The target is a BrnT family toxin from a Nitrososphaerota archaeon.

Target sequence: MERLPAAASTPDGKKVTLTRDDWLHVRFRHPEVGNNPAALCKPSPHPDEIHQDRRGGHHALKRIDQRHFLVVIYEFAEGRGGLIRTAFIINEKRKKRRYRTP

Starting nanobody, numbered sequentially along the chain: QVQLQESGGGLVQAGGSLRLSCAASGRTFSIGAMGWFRQAPGKEREFVAAIDFGKNTAYDADSVKGRFAISRDNAKNTVYLQMNSLKPEDTAVYYCAARGPDDSYSPGNPIIYWGQGTQVTVSS

A model of the two together, with the target as the first chain:
């Protein structure tokens, strides 16, 4: 098992951490991402796309094959620094629907 | 609201077997996945195994692969954890967990319901 907590940078040089609790949630909620927590630390430094949701979460997307993206969501909370909160895999059609410009 | 009832824990010798059960109940409830986590004294809760009902797939942690098997009753909201070749390091409180149907394209974490836990003690 990869050692946790693990850390990654963001494109603007900030630090985000994947905690064990958040990893356990990802494993249960989105088992398709696999059993390697280090993979969740790869999108945020060099995402192919980055979007911000209404709650202030940052969605870092990294293409993982011809049809699919790994989405890693991180956020910054007062007093707690940056945290990777969840991750999941989507296909191109779902990506366009999910990240549609208003 | 979901309630989870675990059973089947107990004391067993190393090399032995136990079968845990978890039944989910609740008014107007739809389950998308169920699974098991465990927590040993002084350690953090860790994932053990889960079944995604929509994808009909099972996943387990590397530490239990080949020794534990999760299964479900196809007609009920009940899952089982068959634990074989038990080791003293498997000693922990085992918690059943459930969540509703998964839309992996929605942001945020769904509510996860937890059971009260059942103690498994493996003596050497």
């Amino acid at each position: 098992m990869e050692r946790l907590p693990a850390a990654a940078s963001t494109p603007d040089g900030k630090k985000v951490t994947l905690t064990r609790d958040d990893w356990l949630h990802v494993r249960f909620r989105h088992p398709e991402v696999g059993n390697n927590p280090a993979a969740l630390c790869k999108p945020s430094p060099h995402p192919d796309e980055i979007h911000q949701d209404r709650r202030g979460g940052h969605h870092a997307l990294k293409r993982i094959d011809q049809r699919h993206f790994l989405v890693v969501i991180y956020e910054f909370a007062e007093g707690r620094g940056g945290l990777i909160r969840t991750a999941f895999i989507i296909n191109e059609k779902r990506k366009k629907r999910r990240y549609r410009t208003p | 609201q979901v309630q989870l009832q675990e059973s089947g824990g107990g004391l067993v010798q190393a090399g032995g077997s136990l079968r845990l059960s978890c039944a989910a109940s609740g008014r107007t409830f739809s389950i998308g996945a169920m699974g098991w986590f465990r927590q040993a004294p002084g350690k953090e809760r860790e994932f053990v195994a889960a079944i995604d009902f929509g994808k009909n797939t099972a996943y387990d942690a590397d530490s239990v692969k080949g020794r534990f098997a999760i299964s479900r009753d196809n007609a009920k909201n009940t899952v089982y954890l068959q634990m074989n070749s038990l080791k003293p390091e498997d000693t922990a409180v085992y918690y059943c967990a459930a969540r509703g149907p998964d839309d992996s394209y929605s942001p945020g974490n769904p509510i996860i319901y937890w059971g009260q836990g059942t103690q498994v003690t493996v003596s050497s």

Every structure and binding outcome here comes from prediction, and nothing has been measured.

What does the swap P107S do to the starting nanobody? Its P107, in CDR3, only grazes the target's I73. The change is predicted to be neutral, so the starting design remains the current lead. The variant has no reliable pose, but the proline seems to contribute little at this stage.

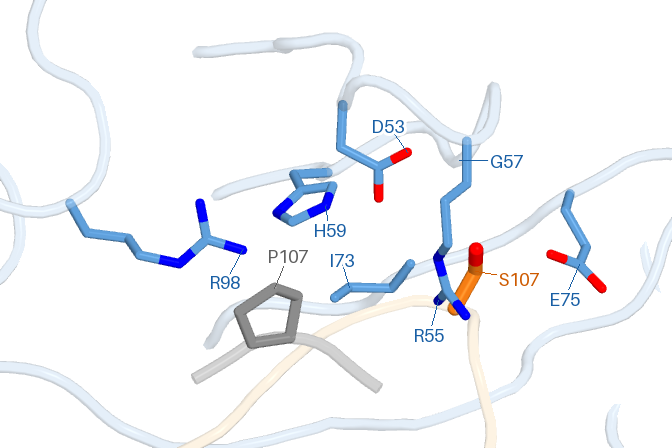
P107S overlaid on the earlier pose near target R55, I73 and E75, with the old side chain gray, the new one orange and target residues blue. Dashes in these pictures mark polar contacts in a single prediction; the text follows the consensus of the predictions, so the two can differ.

How does F29S/G54R/I112E fare? The nanobody's F29 and G54 make no consistent target contact, while I112 in CDR3 rests against target F28. Predicted binding is weaker. The design cannot be placed with confidence. A charge beside an aromatic ring may be costly, though any of the swaps could be responsible.

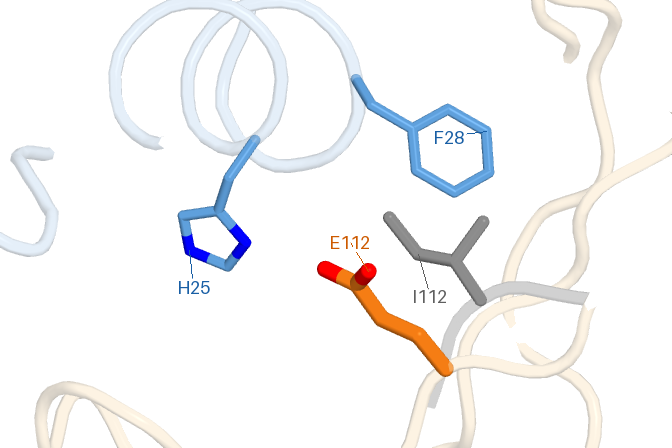
I112E beside target H25 and F28.

What happens with A97D/N109E? Both sit in CDR3, where A97 lies against target F28 and N109 brushes target H25 and R85. The pair is predicted to destabilize the complex. No dependable pose emerges. Burying an aspartate against F28 is a plausible cause, but its effect cannot be separated from the glutamate's.

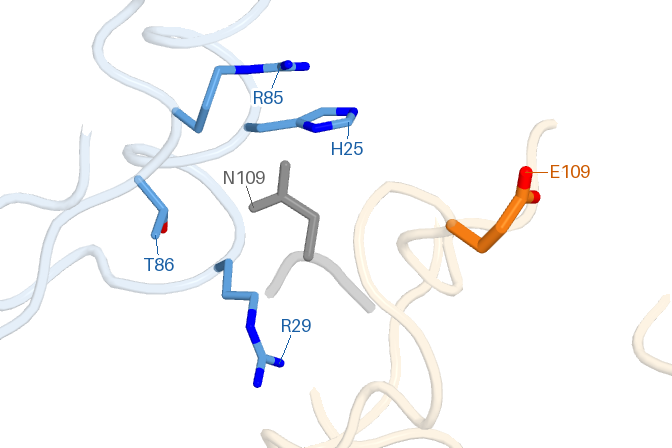
N109E overlaid on the earlier pose, near target H25, R29, R85 and T86.

Does D102N/Y105H change anything? In CDR3, D102 forms a salt bridge with target R29, and Y105 lightly touches target F88, R94 and R98. Predicted affinity is about the same, and the swaps are not kept. The pose is uncertain, but the result suggests that this design depends little on the charge at 102.

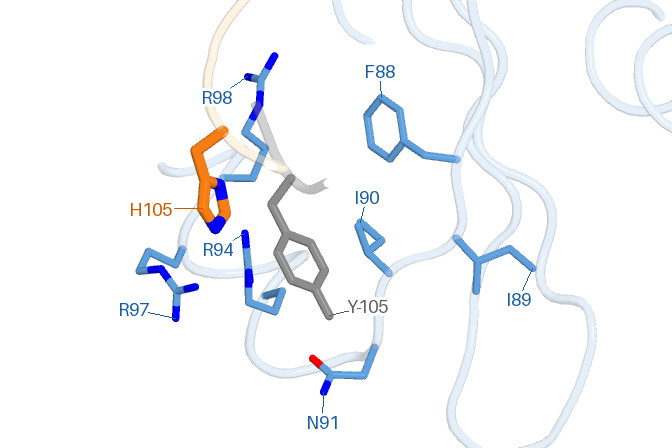
Y105H overlaid on the earlier pose, near target F88, R94 and R98.

What about M34D/S106F/P110W? All start with only faint target contacts: M34 in CDR1 with F28, and in CDR3, S106 with R29 and R98, and P110 with R29. This design is expected to be a weaker binder. Its placement is unresolved, so contacts offer no explanation. Residue 34 usually points into a nanobody's core, where aspartate would fit poorly.

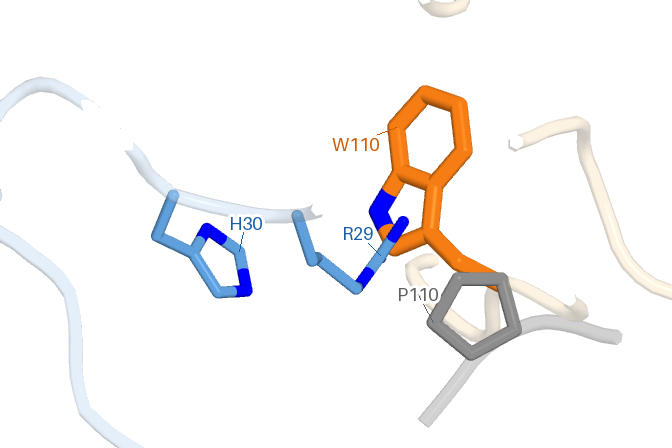
P110W overlaid on the earlier pose, near target R29 and H30.

How does the complex respond to Y59W/R99I? Y59 in CDR2 leans on target P31. R99 in CDR3 lies against target F28 and R29, bringing two positive charges close together. Predicted affinity rises, and this design becomes the current lead. W59 keeps the P31 contact, I99 meets target H25, F28 and R29, and the backbone of nanobody G100 hydrogen-bonds to R29. Isoleucine probably helps by preserving nonpolar contact without the repulsion, although tryptophan may share the credit.

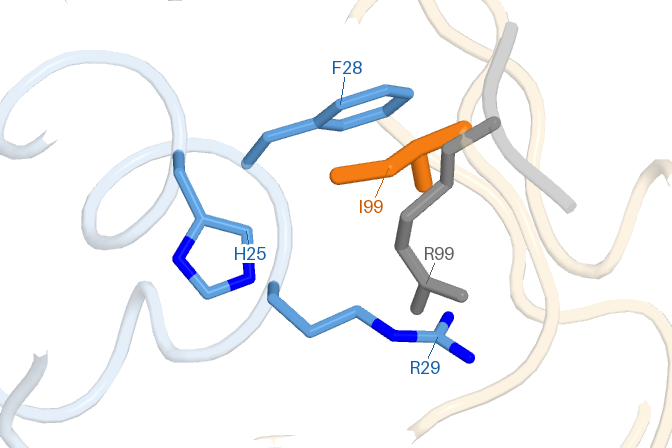
R99I with target H25, F28 and R29, the old binder overlaid on the new pose.

What follows from adding A33I/S106E/G108P? In the current lead, A33 in CDR1 just reaches target F28 and R29, while S106 and G108 in CDR3 skim target R55 and R85, respectively. The swaps are predicted to stabilize the complex, and all are carried forward. I33 now presses against F28 and R29. E106 contacts target H59 and forms a salt bridge with R98, despite sitting near the acidic D53, while P108 only brushes R55.

Nearby, the nanobody's S104, P107 and N109 gain contacts with target R98, R85 and D22, respectively, though G100 loses its hydrogen bond and I112 loosens its hold. Fuller packing, charge pairing and a stiffer loop could each contribute.

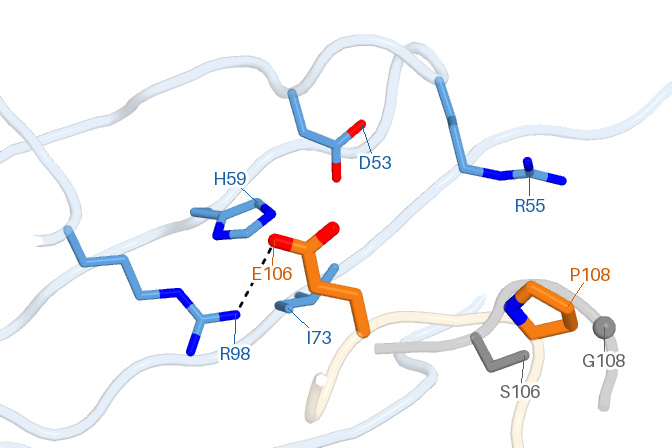
S106E/G108P with target D53, R55, H59, I73 and R98, the old binder overlaid on the new pose.

What is the effect of G35F/E106Q? G35 in CDR1 sits at the edge of contact with target F28, and E106 touches target H59 and pairs with R98, close to D53. Predicted binding is much weaker. There is no trustworthy pose. Phenylalanine may crowd the space beside F28, and glutamine cannot form a salt bridge, but their shares are unknown.

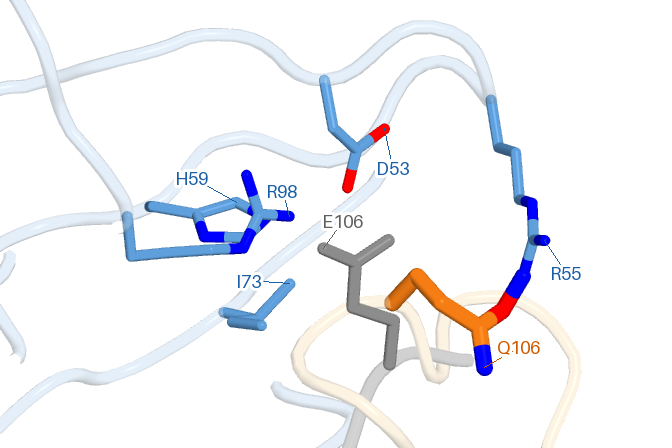
E106Q among target D53, R55, H59, I73 and R98.

How does A97P/P107F compare with the current lead? A97 contacts target F28, and P107 now nestles against I73, R85 and T86 on the target's strands. The pair is predicted to be strongly deleterious. The binding geometry is uncertain. Proline at 97 could disturb the strand leading into CDR3, while removing proline at 107 could reshape the loop.

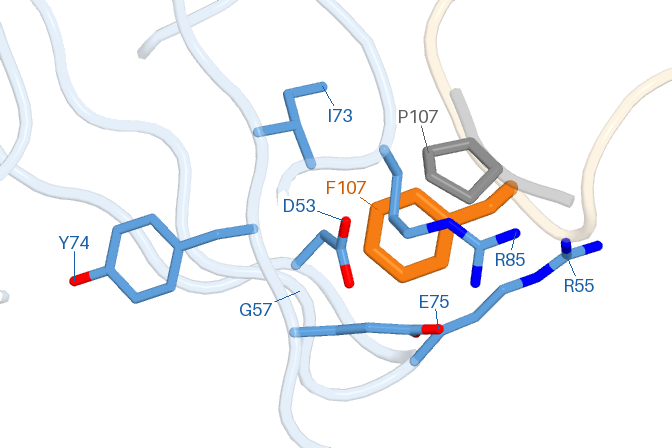
P107F near target R55, I73, E75 and R85.

What does S104D do alone? This CDR3 serine hydrogen-bonds through its backbone to target R98. Predicted affinity falls. D104 makes only glancing contact with target H30, F88 and R98, and the hydrogen bond is gone. Nanobody Y105 also slips off H30 and F88. Despite gains elsewhere, aspartate appears to unsettle this stretch of loop, so a nearby arginine does not guarantee that an acid will help.

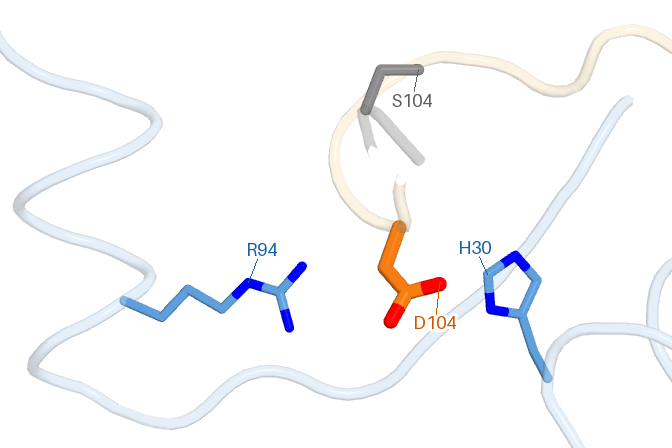
S104D near target H30 and R94, the old binder overlaid on the new pose.

And S104T, at the same serine whose backbone bonds to target R98? This swap is predicted to be neutral, and the current lead keeps serine. T104 preserves the hydrogen bond, suggesting that a small, uncharged hydroxyl side chain suits the local loop shape.

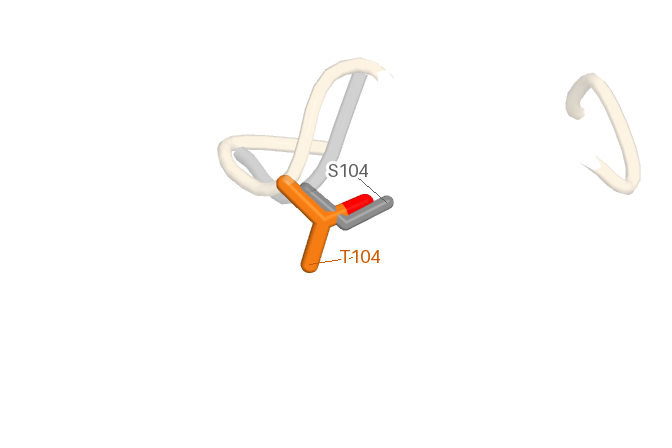
S104T, with no target residue close enough to be drawn.

Where does P107Y/P110Q leave the design? Of these CDR3 prolines, P107 lies against target I73, R85 and T86, and P110 against target H25. It is expected to be a weaker binder. Y107 contacts target R55 instead, and Q110 only skims H25 and R29. The hydrogen bonds from nanobody S104 to R98 and N109 to D22 disappear, hinting that one or both prolines hold the loop in position.

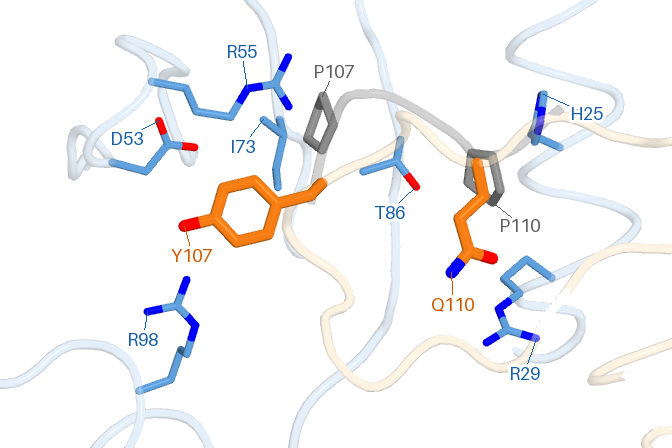
P107Y/P110Q near target H25, R29, R55, I73 and T86.

What comes of D102T/P107F? D102 holds target R29 through a salt bridge and a backbone hydrogen bond, and P107 sits on target I73, R85 and T86. These swaps are predicted to destabilize the complex. T102 scarcely reaches R29, although the backbone of nanobody D103 now bonds to it. F107 contacts target I73, E75 and R85, but S104 loses its bond to R98. The lost charge pair, a shifted loop or both may be responsible.

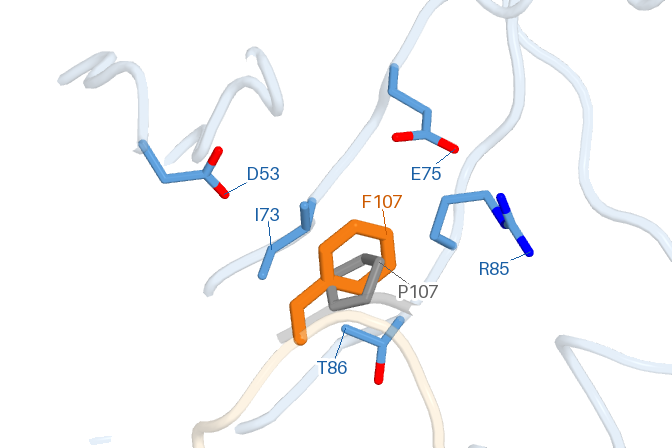
P107F against target I73, E75 and R85, with D53 and T86 nearby.

What does the single swap G35D bring? The nanobody's G35 makes only marginal contact with target F28. Predicted affinity falls sharply. No reliable pose is available, but aspartate and the earlier phenylalanine both add bulk where glycine has no side chain. The position may need to stay small to leave room for F28, and a buried charge would add to the cost.

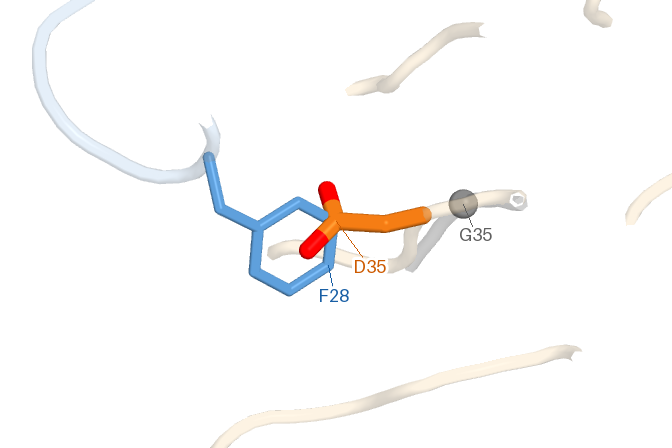
G35D overlaid on the earlier pose, beside target F28.

How does W59Y/D103N/P110F turn out? In the current lead, W59 touches target P31 and hydrogen-bonds to the backbone of R27. D103 brushes target R29 and R94, and P110 rests on H25. Predicted binding is far weaker. Y59 keeps P31 but loses the R27 bond, N103 has no lasting contact, and F110 meets H25 and R29. Nanobody D102 and S104 also lose their backbone bonds. Tryptophan's ring NH may matter, but the CDR3 swaps could equally explain the decline.

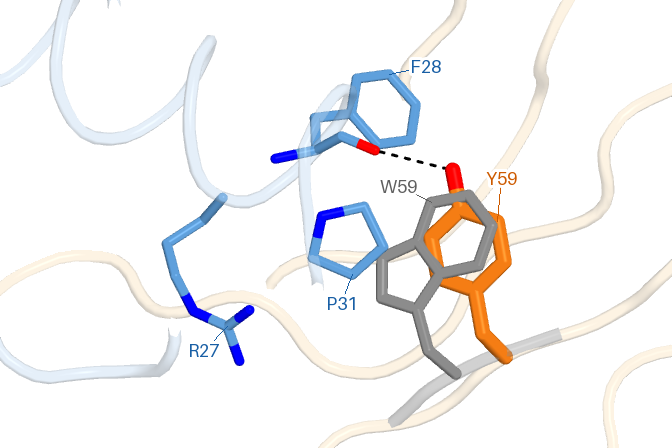
W59Y beside target R27, F28 and P31.

What happens with I33Y/S104R? I33 fits against target F28 and R29, and the backbone of S104 bonds to target R98. The combination is predicted to be highly deleterious. Its pose is too uncertain to interpret. Tyrosine could be too large for the space at 33, and arginine brings positive charge toward target R29, R94 and R98.

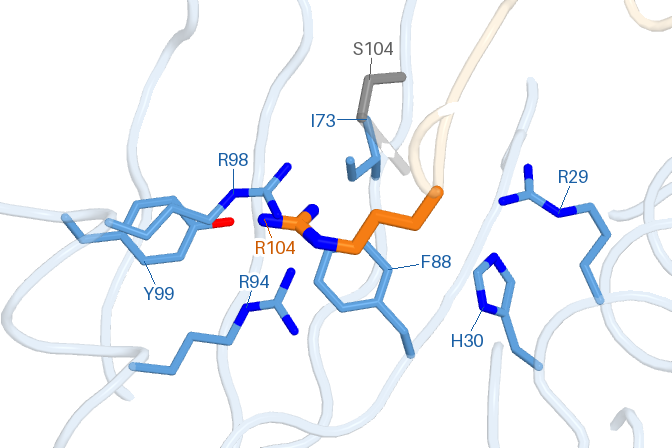
S104R overlaid on the earlier pose, near target R29, H30, F88, R94 and R98.

What does I112Y do? By now I112, near the end of CDR3, makes only light contact with target H25 and F28. The swap is predicted to stabilize the complex greatly, and this design becomes the current lead. Y112 lies against both rings and hydrogen-bonds to H25. Nanobody R45 and P108 also settle against target L24 and R55, respectively. Tyrosine probably fills space that isoleucine left open, while offering histidine a polar partner.

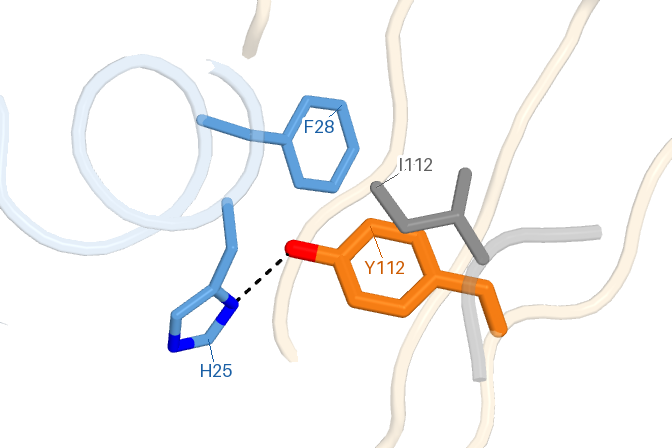
I112Y with target H25 and F28.

How does P107A/P110R perform on this background? P107 contacts target I73, R85 and T86 and makes a backbone hydrogen bond to R55, while P110 sits against H25. Predicted affinity falls. A107 is left with faint contacts. R110 keeps H25, forms a salt bridge with target D22 and bonds to the backbone of R85, though it also nears that residue's positive charge. Nanobody A97, Y105 and E106 each lose some packing. The new polar contacts apparently fail to make up for a poorer fit.

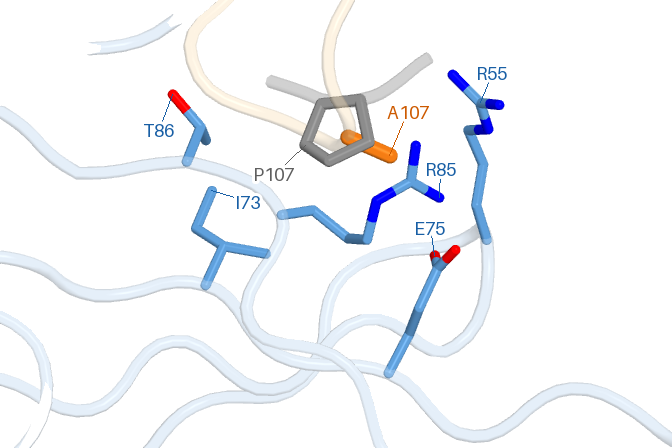
P107A near target R55, I73, E75, R85 and T86.

What if I99R restores the original residue? I99 lies against target F28 and R29. This design is expected to be a much weaker binder. R99 touches the same residues but again puts positive charge beside R29. Nanobody Y105 loses contact with R29, and N109 with H25. Because the swap comes alone, it shows that the predictions prefer isoleucine here, most likely because it avoids repulsion.

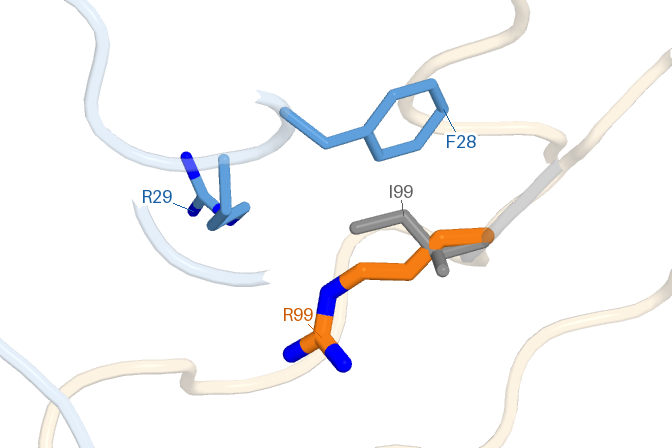
I99R beside target F28 and R29.

The best design overall carries A33I/Y59W/R99I/S106E/G108P/I112Y. It is expected to be a far stronger binder than the starting nanobody, and its interface is modelled with confidence.

Final sequence: QVQLQESGGGLVQAGGSLRLSCAASGRTFSIGIMGWFRQAPGKEREFVAAIDFGKNTAWDADSVKGRFAISRDNAKNTVYLQMNSLKPEDTAVYYCAAIGPDDSYEPPNPIYYWGQGTQVTVSS

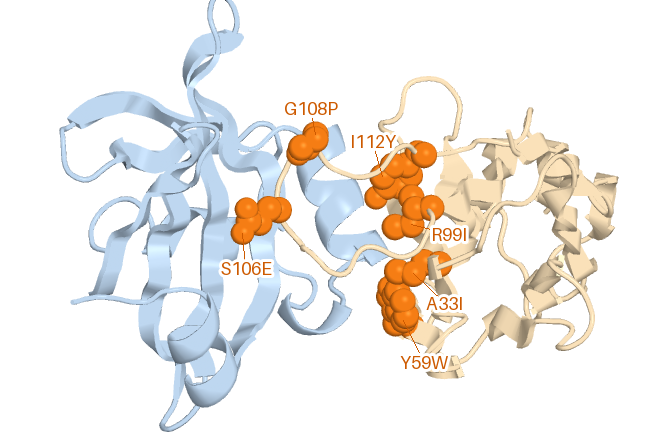
The final complex, with the target pale blue, the nanobody pale orange and the side chains that differ from the start as orange spheres.

Against this target, the predictions favor a close, largely nonpolar fit around the helix bearing H25, F28 and R29. The nanobody surrounds F28 with I33, F37, F47, A50, W59, A97, I99 and Y112. The clearest preferences are an uncharged, hydrophobic residue at 99, tyrosine at 112 to pack and hydrogen-bond with target H25, and glycine at 35. Isoleucine at 33 and tryptophan at 59 fit well, though neither was tested alone.

Around that core, nanobody E44 pairs with target R20, and E106 with R98. The predictions favor serine or threonine at 104 and, on evidence from combined swaps, keeping the prolines at 107 and 110, which lie against the target's strands and H25, respectively. They argue against positive charge at 99, aspartate at 35 or 104, probably any acid pressed against target F28, and swaps that gain a local contact while displacing the rest of CDR3.